Client: What surface does my antibody Fv cover on its target, a lipocalin-like domain-containing protein from Hymenobacteraceae?

Target: MKNLSLLCLFAVALMAAKCGSGPNFPKEVYGKTWLYSYEEDSADVRTYRPNTFDFPASRGRTGFMIKEDGTFINYAIAPTDGLEEQPGKWTAQSKNVITVELEGAPGKLHTIEVLSGTPTVLKIKRKSSEDQ

Starting design: VH: EVKLLESGGGLVQPGGSLKLSCAASGFIFGIYYMNWVRQAPGKGLEWIGEILDDDFTINYTPSLKDKFIISRDNAKNTLYLQMIKVRSEDTALYYCVREGHGPQPGLSWGQGTLVTVSA VL: QAVVTQESALTTSPGETVTLTCRSSTGAVTTSNYANWVQEKPDHLFTGLIGGTSNRAPGVPARFSGSLIGDKAALTITGAQTEDEAIYFCALWYGKYAVFGGGTKLTVL

Co-folded model of the target and the binder:
């Protein structure tokens, strides 16, 4: 019976470590395609709008999607009529900060700090590891 | 006013490497796609590549993909071009070019920096 | 790789309207090619005139306009002036890549 109790404590410790990885984002942040609305930027704060927003015409807009399961999708709306998806992963650094790594750029880390999020607007700060 | 100042050009031997810089001012650097373009002596313009405002996405002319590395440092308002294993045909003026968008259409150009690859 | 073709040289006179063209080897030029026009003056002085087919850059005189004419991109100078004597390049985007034309030398006599 003592060996079962120790095994359960190890399993709980492992589950607790995994459970501590989630950020405290508003639910509206997850599962949306957010496109860069640079016209609405202030100082070092980037403004994003959903892909349904009526953007002024341009040669593409970069963006992303953050999924609750730890998936991150970077979008390059470069030069064609479609989106180019760049898959990756995110991990929590704090309650409002994630670290992002793309599959196509291993070892290149970015941080995203979510300042606010509503159904129609997302405000962030973004920093690359190369910006040391 | 928009200013782009390239530096780091000079004489380099074939097989060598060189890193060019472009100091930007007069605009919000991090929101623009940035490009490198070159002009060999007596030739037209050749687009090398671009780096987007996500700092992840870099597009190159396919034939030049393995010759150059484009990067940017938004905290320093600086664009970079790393040249790898240069050849004599890489002798050119190298231009930093801001790609326009929104209310600021059109390309904005630096004065260029000369790279000479001596045989 | 796509080839972008321009007239090698054109001659006009002050006050005349002149149109420079930009052809793609891959087919008709569309707004999805985001045509750009660039002026080069002596000692490699480059000035962007037009972006996104028709959008004039800030400070560029109104006599410069961009359009699509038939299957080509076009730069029209309405009422050419002597200071418009220069080399004019177009650039077309093909998906993720841009290609410059060979340039048109415009002479204004």
């Amino acid at each position: 019976m003592k060996n079962l109790s120790l095994l359960c404590l190890f399993a709980v410790a492992l589950m607790a470590a995994k459970c501590g990885s989630g950020p405290n984002f508003p639910k509206e942040v997850y599962g949306k395609t957010w496109l860069y609305s640079y016209e609405e930027d202030s100082a070092d704060v980037r403004t994003y709008r959903p892909n349904t927003f009526d953007f002024p015409a341009s040669r593409g807009r970069t963006g992303f999607m953050i999924k609750e399961d730890g998936t991150f999708i970077n979008y390059a709306i470069a030069p064609t009529d479609g989106l180019e998806e760049q898959p990756g992963k995110w991990t929590a650094q704090s309650k409002n900060v994630i670290t992002v790594e793309l599959e196509g750029a291993p070892g290149k880390l970015h941080t995203i700090e979510v300042l606010s999020g509503t159904p129609t607007v997302l405000k962030i700060k973004r920093k690359s590891s190369e910006d040391q | 006013e928009v200013k782009l100042l390239e530096s780091g050009g000079g004489l380099v031997q074939p097989g060598g490497s060189l890193k060019l810089s472009c100091a930007a001012s007069g605009f919000i650097f991090g929101i623009y796609y940035m490009n490198w373009v070159r002009q060999a002596p007596g030739k037209g313009l050749e687009w090398i590549g671009e780096i987007l405002d996500d700092d992840f996405t870099i597009n190159y002319t396919p034939s030049l993909k393995d010759k150059f590395i484009i990067s940017r440092d938004n905290a320093k308002n600086t664009l970079y071009l790393q040249m790898i294993k240069v050849r004599s045909e890489d002798t050119a003026l190298y231009y930093c070019v801001r790609e326009g968008h929104g209310p600021q259409p059109g390309l904005s150009w630096g004065q260029g920096t000369l790279v000479t690859v001596s045989a | 790789q796509a080839v972008v073709t321009q007239e090698s040289a054109l001659t006009t006179s002050p006050g005349e309207t002149v149109t420079l063209t930009c052809r793609s080897s891959t087919g008709a030029v569309t707004t999805s090619n985001y045509a750009n026009w660039v002026q080069e003056k002596p000692d490699h002085l480059f000035t962007g005139l037009i972006g996104g087919t028709s959008n004039r850059a800030p400070g560029v005189p109104a006599r410069f306009s961009g359009s699509l004419i038939g299957d080509k991109a076009a730069l029209t100078i309405t009422g050419a002036q002597t200071e418009d004597e220069a080399i004019y390049f177009c650039a077309l985007w093909y998906g993720k890549y841009a290609v410059f034309g060979g340039g048109t030398k415009l002479t204004v006599l």

Consultant: It covers a stretch of strands and the neighbouring loops, mixing hydrophobic, polar and charged side chains. Every structure and binding outcome here is a prediction, with no measurement behind it. Numbering is sequential along each chain, not an antibody scheme. Binder residues are marked VH or VL; unmarked ones are the target's.

Client: How would you categorise VH D55S/T57V with VL G95Y? The VH D55 backbone bonds to K108, VH T57 meets A76 and bonds to Q86, and VL G95 grazes R59 and P79.

Consultant: Strongly affinity-reducing, by prediction. No reliable bound arrangement emerges, so contacts cannot explain the loss. The starting design remains the current lead.

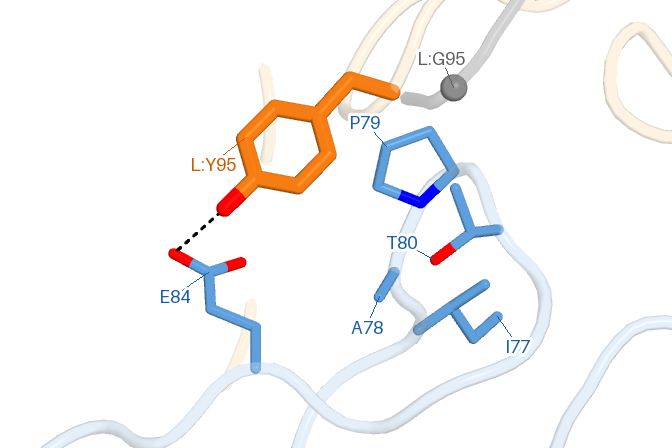
VL G95Y, with the old residue gray, the new one orange, and target residues including P79 and E84 blue. Each close-up shows one of several predicted models, with close polar atoms joined by dashes; the discussion ignores those that don't recur across predictions.

Client: Is the target predicted to be bound less tightly after VH L52Y/T57L with VL K96Y? VH L52 rests on T62, VH T57 bonds to Q86, and VL K96 touches P79 and pairs with E84.

Consultant: Yes, far less tightly in the prediction, with no dependable pose. Removing a hydroxyl and a charge while adding bulk could all contribute.

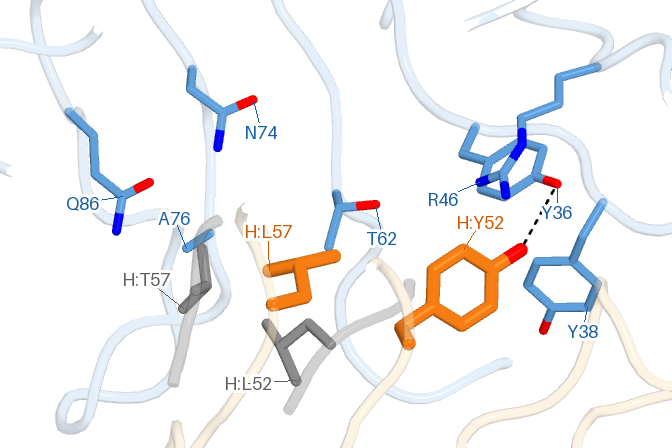
VH L52Y/T57L near target T62, N74, A76 and Q86.

Client: What is the net effect of VH Y33L/D54N? VH Y33 hydrogen-bonds to the G60 backbone, while VH D54 lies against T62 and bonds to N74.

Consultant: A large net loss in predicted binding. The binder's placement is too uncertain to show why, and neither edit can be singled out.

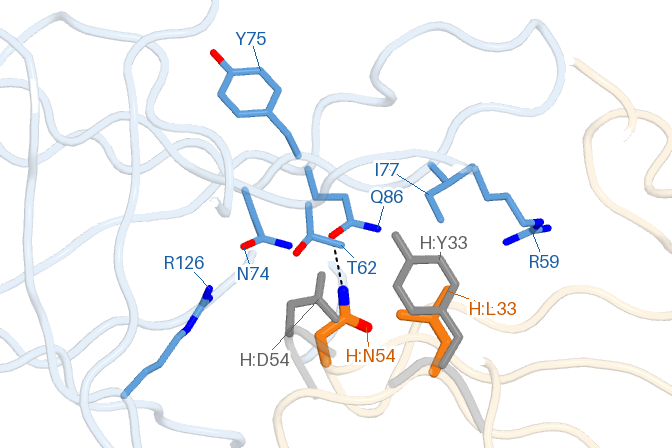
VH Y33L/D54N near target R59, T62 and N74.

Client: Does VH D54Y alone, replacing that same partner of T62 and N74, make the binder less effective?

Consultant: Yes, it is expected to bind far less effectively. The tyrosine leaves both to lean on and hydrogen-bond to R126. New contacts elsewhere, including a VH D53 salt bridge to R46, do not compensate. A short polar side chain probably fits beside T62 and N74 better than a ring.

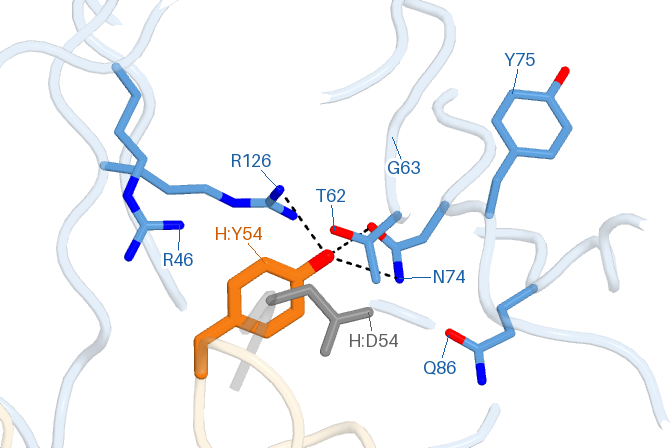
VH D54Y near target T62, N74 and R126.

Client: Is VH D55Y/F56H/T57S an improvement? In this stretch of CDR-H2, VH D55 contacts K108, VH F56 nestles among N74, L102, H110 and R126, and VH T57 meets A76 and Q86.

Consultant: No, it's a predicted step backward. VH Y55 bonds to R46 and touches S128, VH H56 keeps only L102 and H110, and VH S57 holds Q86 but loses A76. Thinner hydrophobic packing may be responsible.

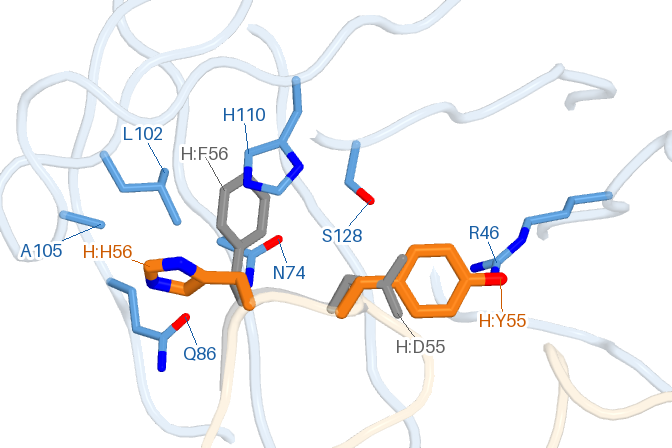
VH D55Y/F56H near target R46, L102, H110 and S128.

Client: Can VH F56H by itself, changing only the ring against L102 and H110, be expected to out-bind the current lead?

Consultant: No, it is predicted to fall short. The histidine touches L102 and A105 but gives up N74, H110 and R126. This partly hydrophobic site seems poorly served by a smaller, more polar ring.

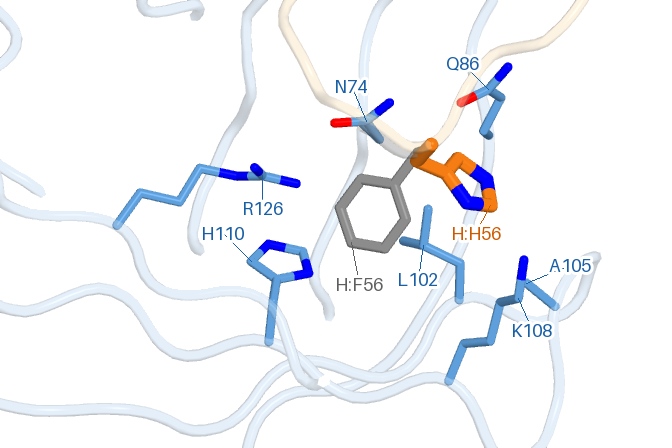
VH F56H near target L102, A105 and H110.

Client: Which category fits VH D53Y/D54E/T57I? VH D53 lies against Y36 and bonds to T62 and, through its backbone, R46. VH D54 bonds to N74, and VH T57 to Q86.

Consultant: Sharply affinity-reducing, by prediction. VH Y53 keeps Y36 and T62 but loses R46. VH E54 bonds to T62 and trades N74 for a salt bridge to R126, while VH I57 merely brushes N74. The new bridge apparently cannot replace the original hydrogen bonds.

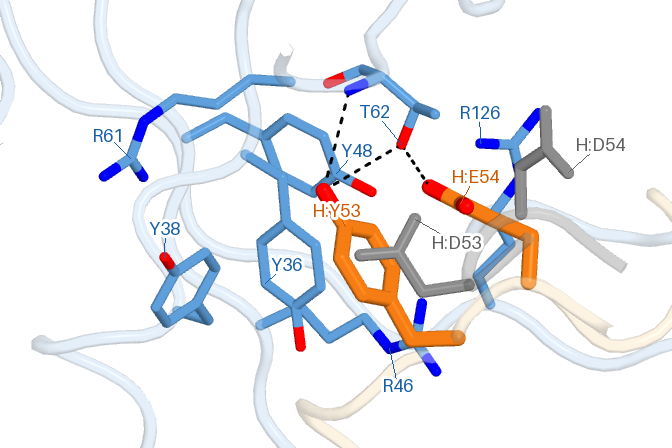
VH D53Y/D54E near target Y36, R46, T62 and R126.

Client: Is the target expected to be held less tightly after VH H101R/P105E with VL S32R? VH H101 sits against Y38, VH P105 has no lasting contact, and VL S32 only just reaches D81.

Consultant: No, more tightly as modelled, and this variant becomes the current lead. VL R32 forms a salt bridge with D81, VH R101 stays on Y38, and VH E105 finds no steady partner. A long cation reaching an acidic loop residue is a plausible cause, though no variant isolates it.

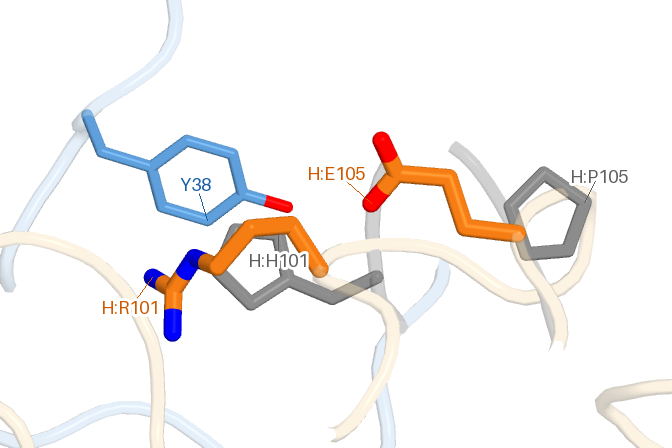
VH H101R/P105E with target Y38.

Client: What is the net effect of VH I31S/Y33F in CDR-H1? In the current lead, VH I31 skims Y36 and D41, and VH Y33 rests against R59 and I77.

Consultant: A net gain in computed binding, so both edits carry forward. VH S31 settles against Y36, and VH F33 adds T62 while keeping R59 and I77. Trimming both side chains may let the loop sit closer, but their shares are unknown.

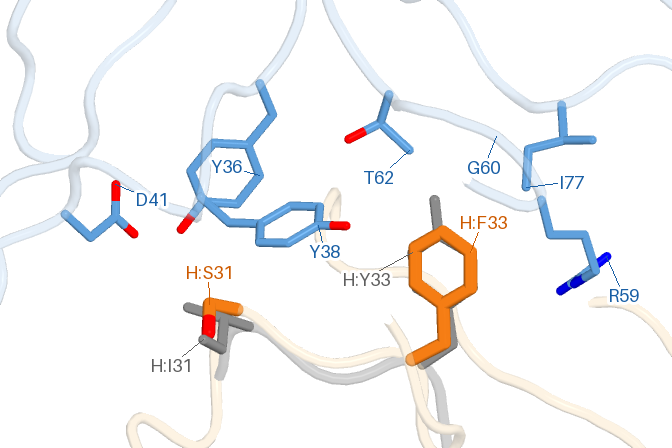
VH I31S/Y33F near target Y36, R59, T62 and I77.

Client: Does VH G102M render the binder less effective? That CDR-H3 glycine hardly meets Y38.

Consultant: No, it is predicted to be about equally effective. Methionine reaches E39, and the VH R101 backbone bonds to Y38. A greasy side chain beside a charged loop residue probably earns little, and the edit is not kept.

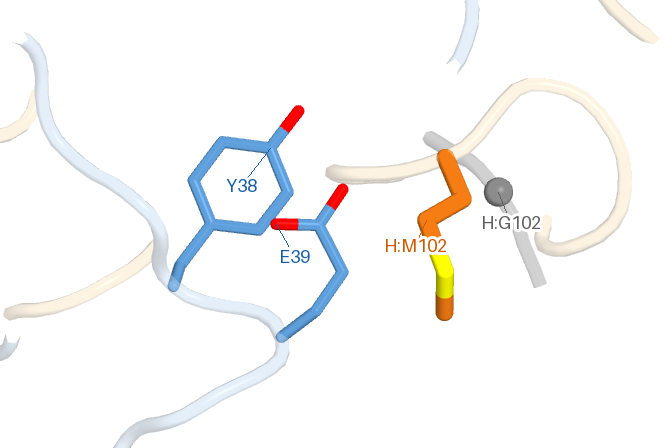
VH G102M near target Y38 and E39.

Client: Does VH F33L/D53N/T57I improve on the current lead? VH F33 covers R59, T62 and I77, VH D53 engages Y36, R46 and T62, and VH T57 meets A76 and Q86.

Consultant: No, the prediction is a long step backward. VH L33 and VH N53 make only glancing contacts, and VH I57 touches Q86 without a hydrogen bond. VH L52 loses T62, and VH D54 leaves T62 and N74 for R126, suggesting that the whole cluster loosens.

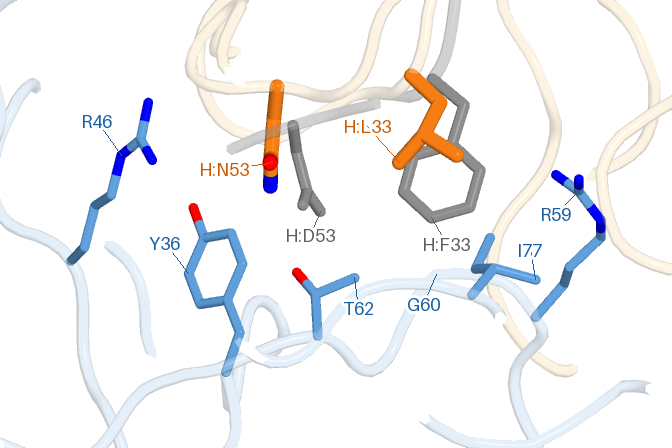
VH F33L/D53N near target Y36, R46, R59 and T62.

Client: Can VH D55L/T57L be expected to out-bind the current lead? VH D55 sits near the similarly charged D131, and VH T57 lies on A76 while bonding to Q86.

Consultant: No, its modelled binding falls far short. VH L55 meets R126 and VH L57 moves onto T62, which VH F33 and VH D54 no longer rest against. Any relief of charge repulsion seems outweighed by this rearrangement and the lost Q86 bond.

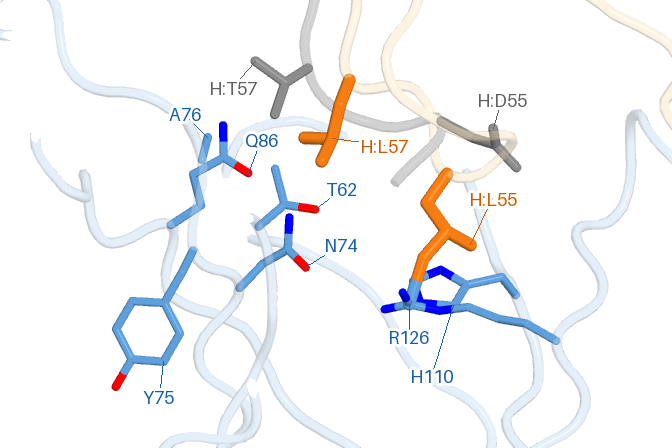
VH D55L/T57L near target T62, A76, Q86 and R126.

Client: How would you class VH G30T/F56Y? The VH G30 backbone bonds to R46, and VH F56 contacts N74, L102 and H110.

Consultant: Roughly affinity-neutral in the prediction, so neither edit stays. VH T30 preserves the backbone bond. VH Y56 keeps L102, adds A105 and K108 and bonds to H110, but loses N74. Its hydroxyl may only repay the cost of shedding water, or the edits may offset each other.

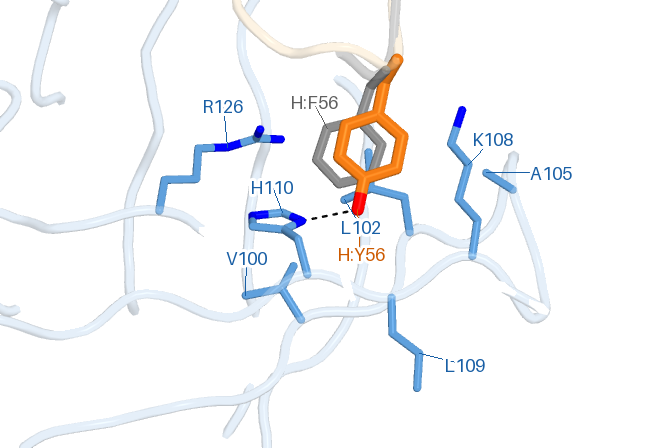
VH F56Y near target L102, A105, K108 and H110.

Client: Is predicted binding less tight after VL G95L? This CDR-L3 glycine now bonds to R59 through its backbone.

Consultant: No, about equally tight as computed. Leucine retains that bond and adds contact with P79, perhaps too peripheral to matter. The current lead is unchanged.

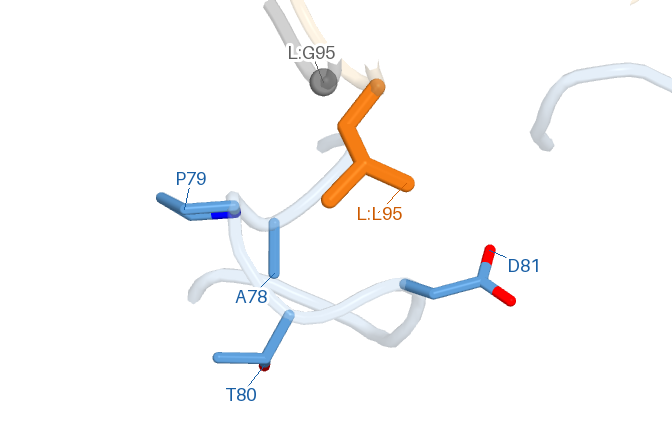
VL G95L near target A78, P79, T80 and D81.

Client: What is the net effect of VH F56W, at the ring lying among N74, L102 and H110?

Consultant: A predicted net gain, making this the current lead. Tryptophan keeps those neighbours, reaches F72, V100 and K108, and hydrogen-bonds to H110 and the K108 backbone. VH D55 also gains a salt bridge to K108. The larger ring probably fills the hydrophobic site more completely, consistent with histidine faring worse and the tyrosine variant tying.

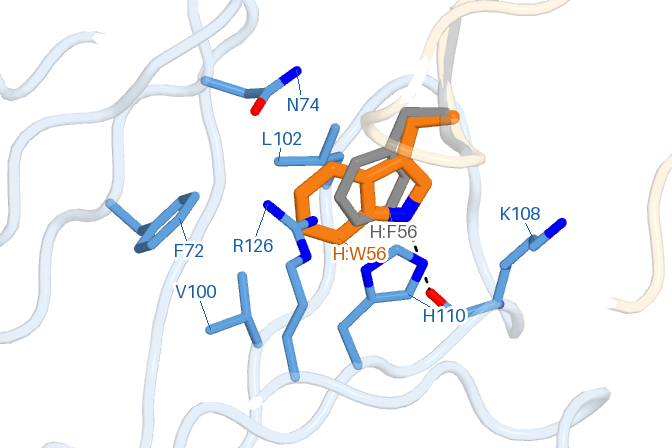
VH F56W near target F72, V100, L102, K108 and H110.

Client: Does VH S31R/D53Y make the binder less effective? Both old residues touch Y36, and VH D53 also bonds to R46 and T62.

Consultant: Yes, far less effective, the prediction says. VH R31 pairs with D41 and bonds to the A43 backbone. VH Y53 keeps Y36 but exchanges R46 and T62 for the G60 backbone. VH F33, VH L52 and VH D54 all lose their packing against T62, so the added bulk may prise these loops away.

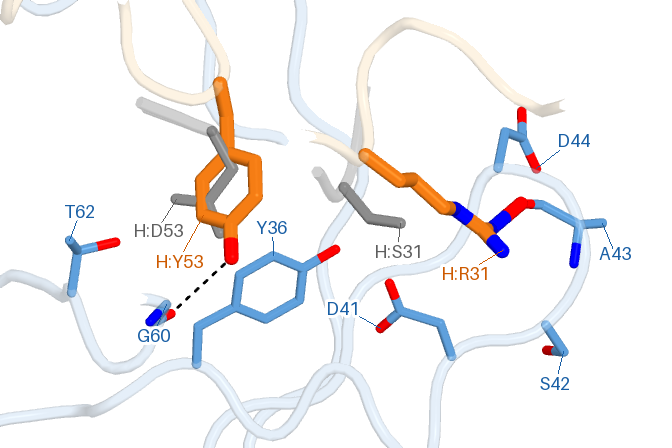
VH S31R/D53Y near target Y36, D41, A43, G60 and T62.

Client: Is VH G30D/D53L with VL R32H an improvement? VH G30 bonds to R46, VH D53 to R46 and T62, and VL R32 pairs with D81.

Consultant: No, it's a step backward in predicted binding. VH D30 adds a salt bridge to R46, but VH L53 retains only Y36, and VL H32 holds D81 by just a hydrogen bond. Packing around T62 again recedes, and these losses probably outweigh the new bridge.

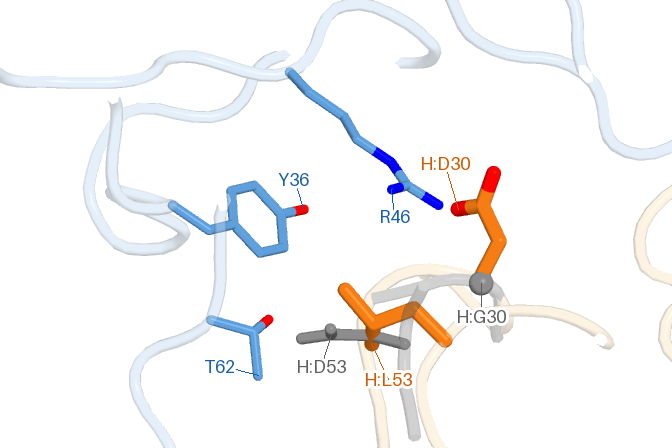
VH G30D/D53L near target Y36, R46 and T62.

Client: Which design comes out best overall?

Consultant: The one carrying VH I31S/Y33F/F56W/H101R/P105E and VL S32R. It is predicted to bind far better than the start, with a confidently modelled interface.

Final design: VH: EVKLLESGGGLVQPGGSLKLSCAASGFIFGSYFMNWVRQAPGKGLEWIGEILDDDWTINYTPSLKDKFIISRDNAKNTLYLQMIKVRSEDTALYYCVREGRGPQEGLSWGQGTLVTVSA VL: QAVVTQESALTTSPGETVTLTCRSSTGAVTTRNYANWVQEKPDHLFTGLIGGTSNRAPGVPARFSGSLIGDKAALTITGAQTEDEAIYFCALWYGKYAVFGGGTKLTVL

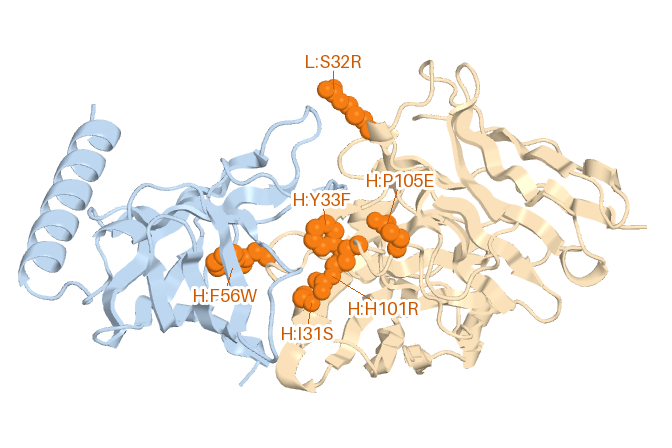
The whole final complex, with the target pale blue, the binder pale orange, and side chains that differ from the start as orange spheres.

Client: So what does this target want from a binder?

Consultant: The predictions favor an interface centred on CDR-H2, with a large aromatic at VH 56 reaching F72, V100 and L102. Around it they favor short polar residues: VH D53 for T62 and R46, VH D54 for N74, and VH T57 for Q86. A small residue at VH 31, phenylalanine at VH 33 and arginine at VL 32 facing D81 also look suitable. Only VH 54 and VH 56 among these have single-edit evidence.

The modelled grip on R59 by VH E50, VH E99, VL Y34 and VL W93 is worth preserving, though untested, and the VL K96 salt bridge to E84 also persists. The predictions argue against histidine at VH 56, bulky replacements at VH 53 or VH 54, and combinations putting an aliphatic residue at VH 33 or VH 57. Above all, they favor keeping the fit around T62 over gaining a salt bridge at its expense.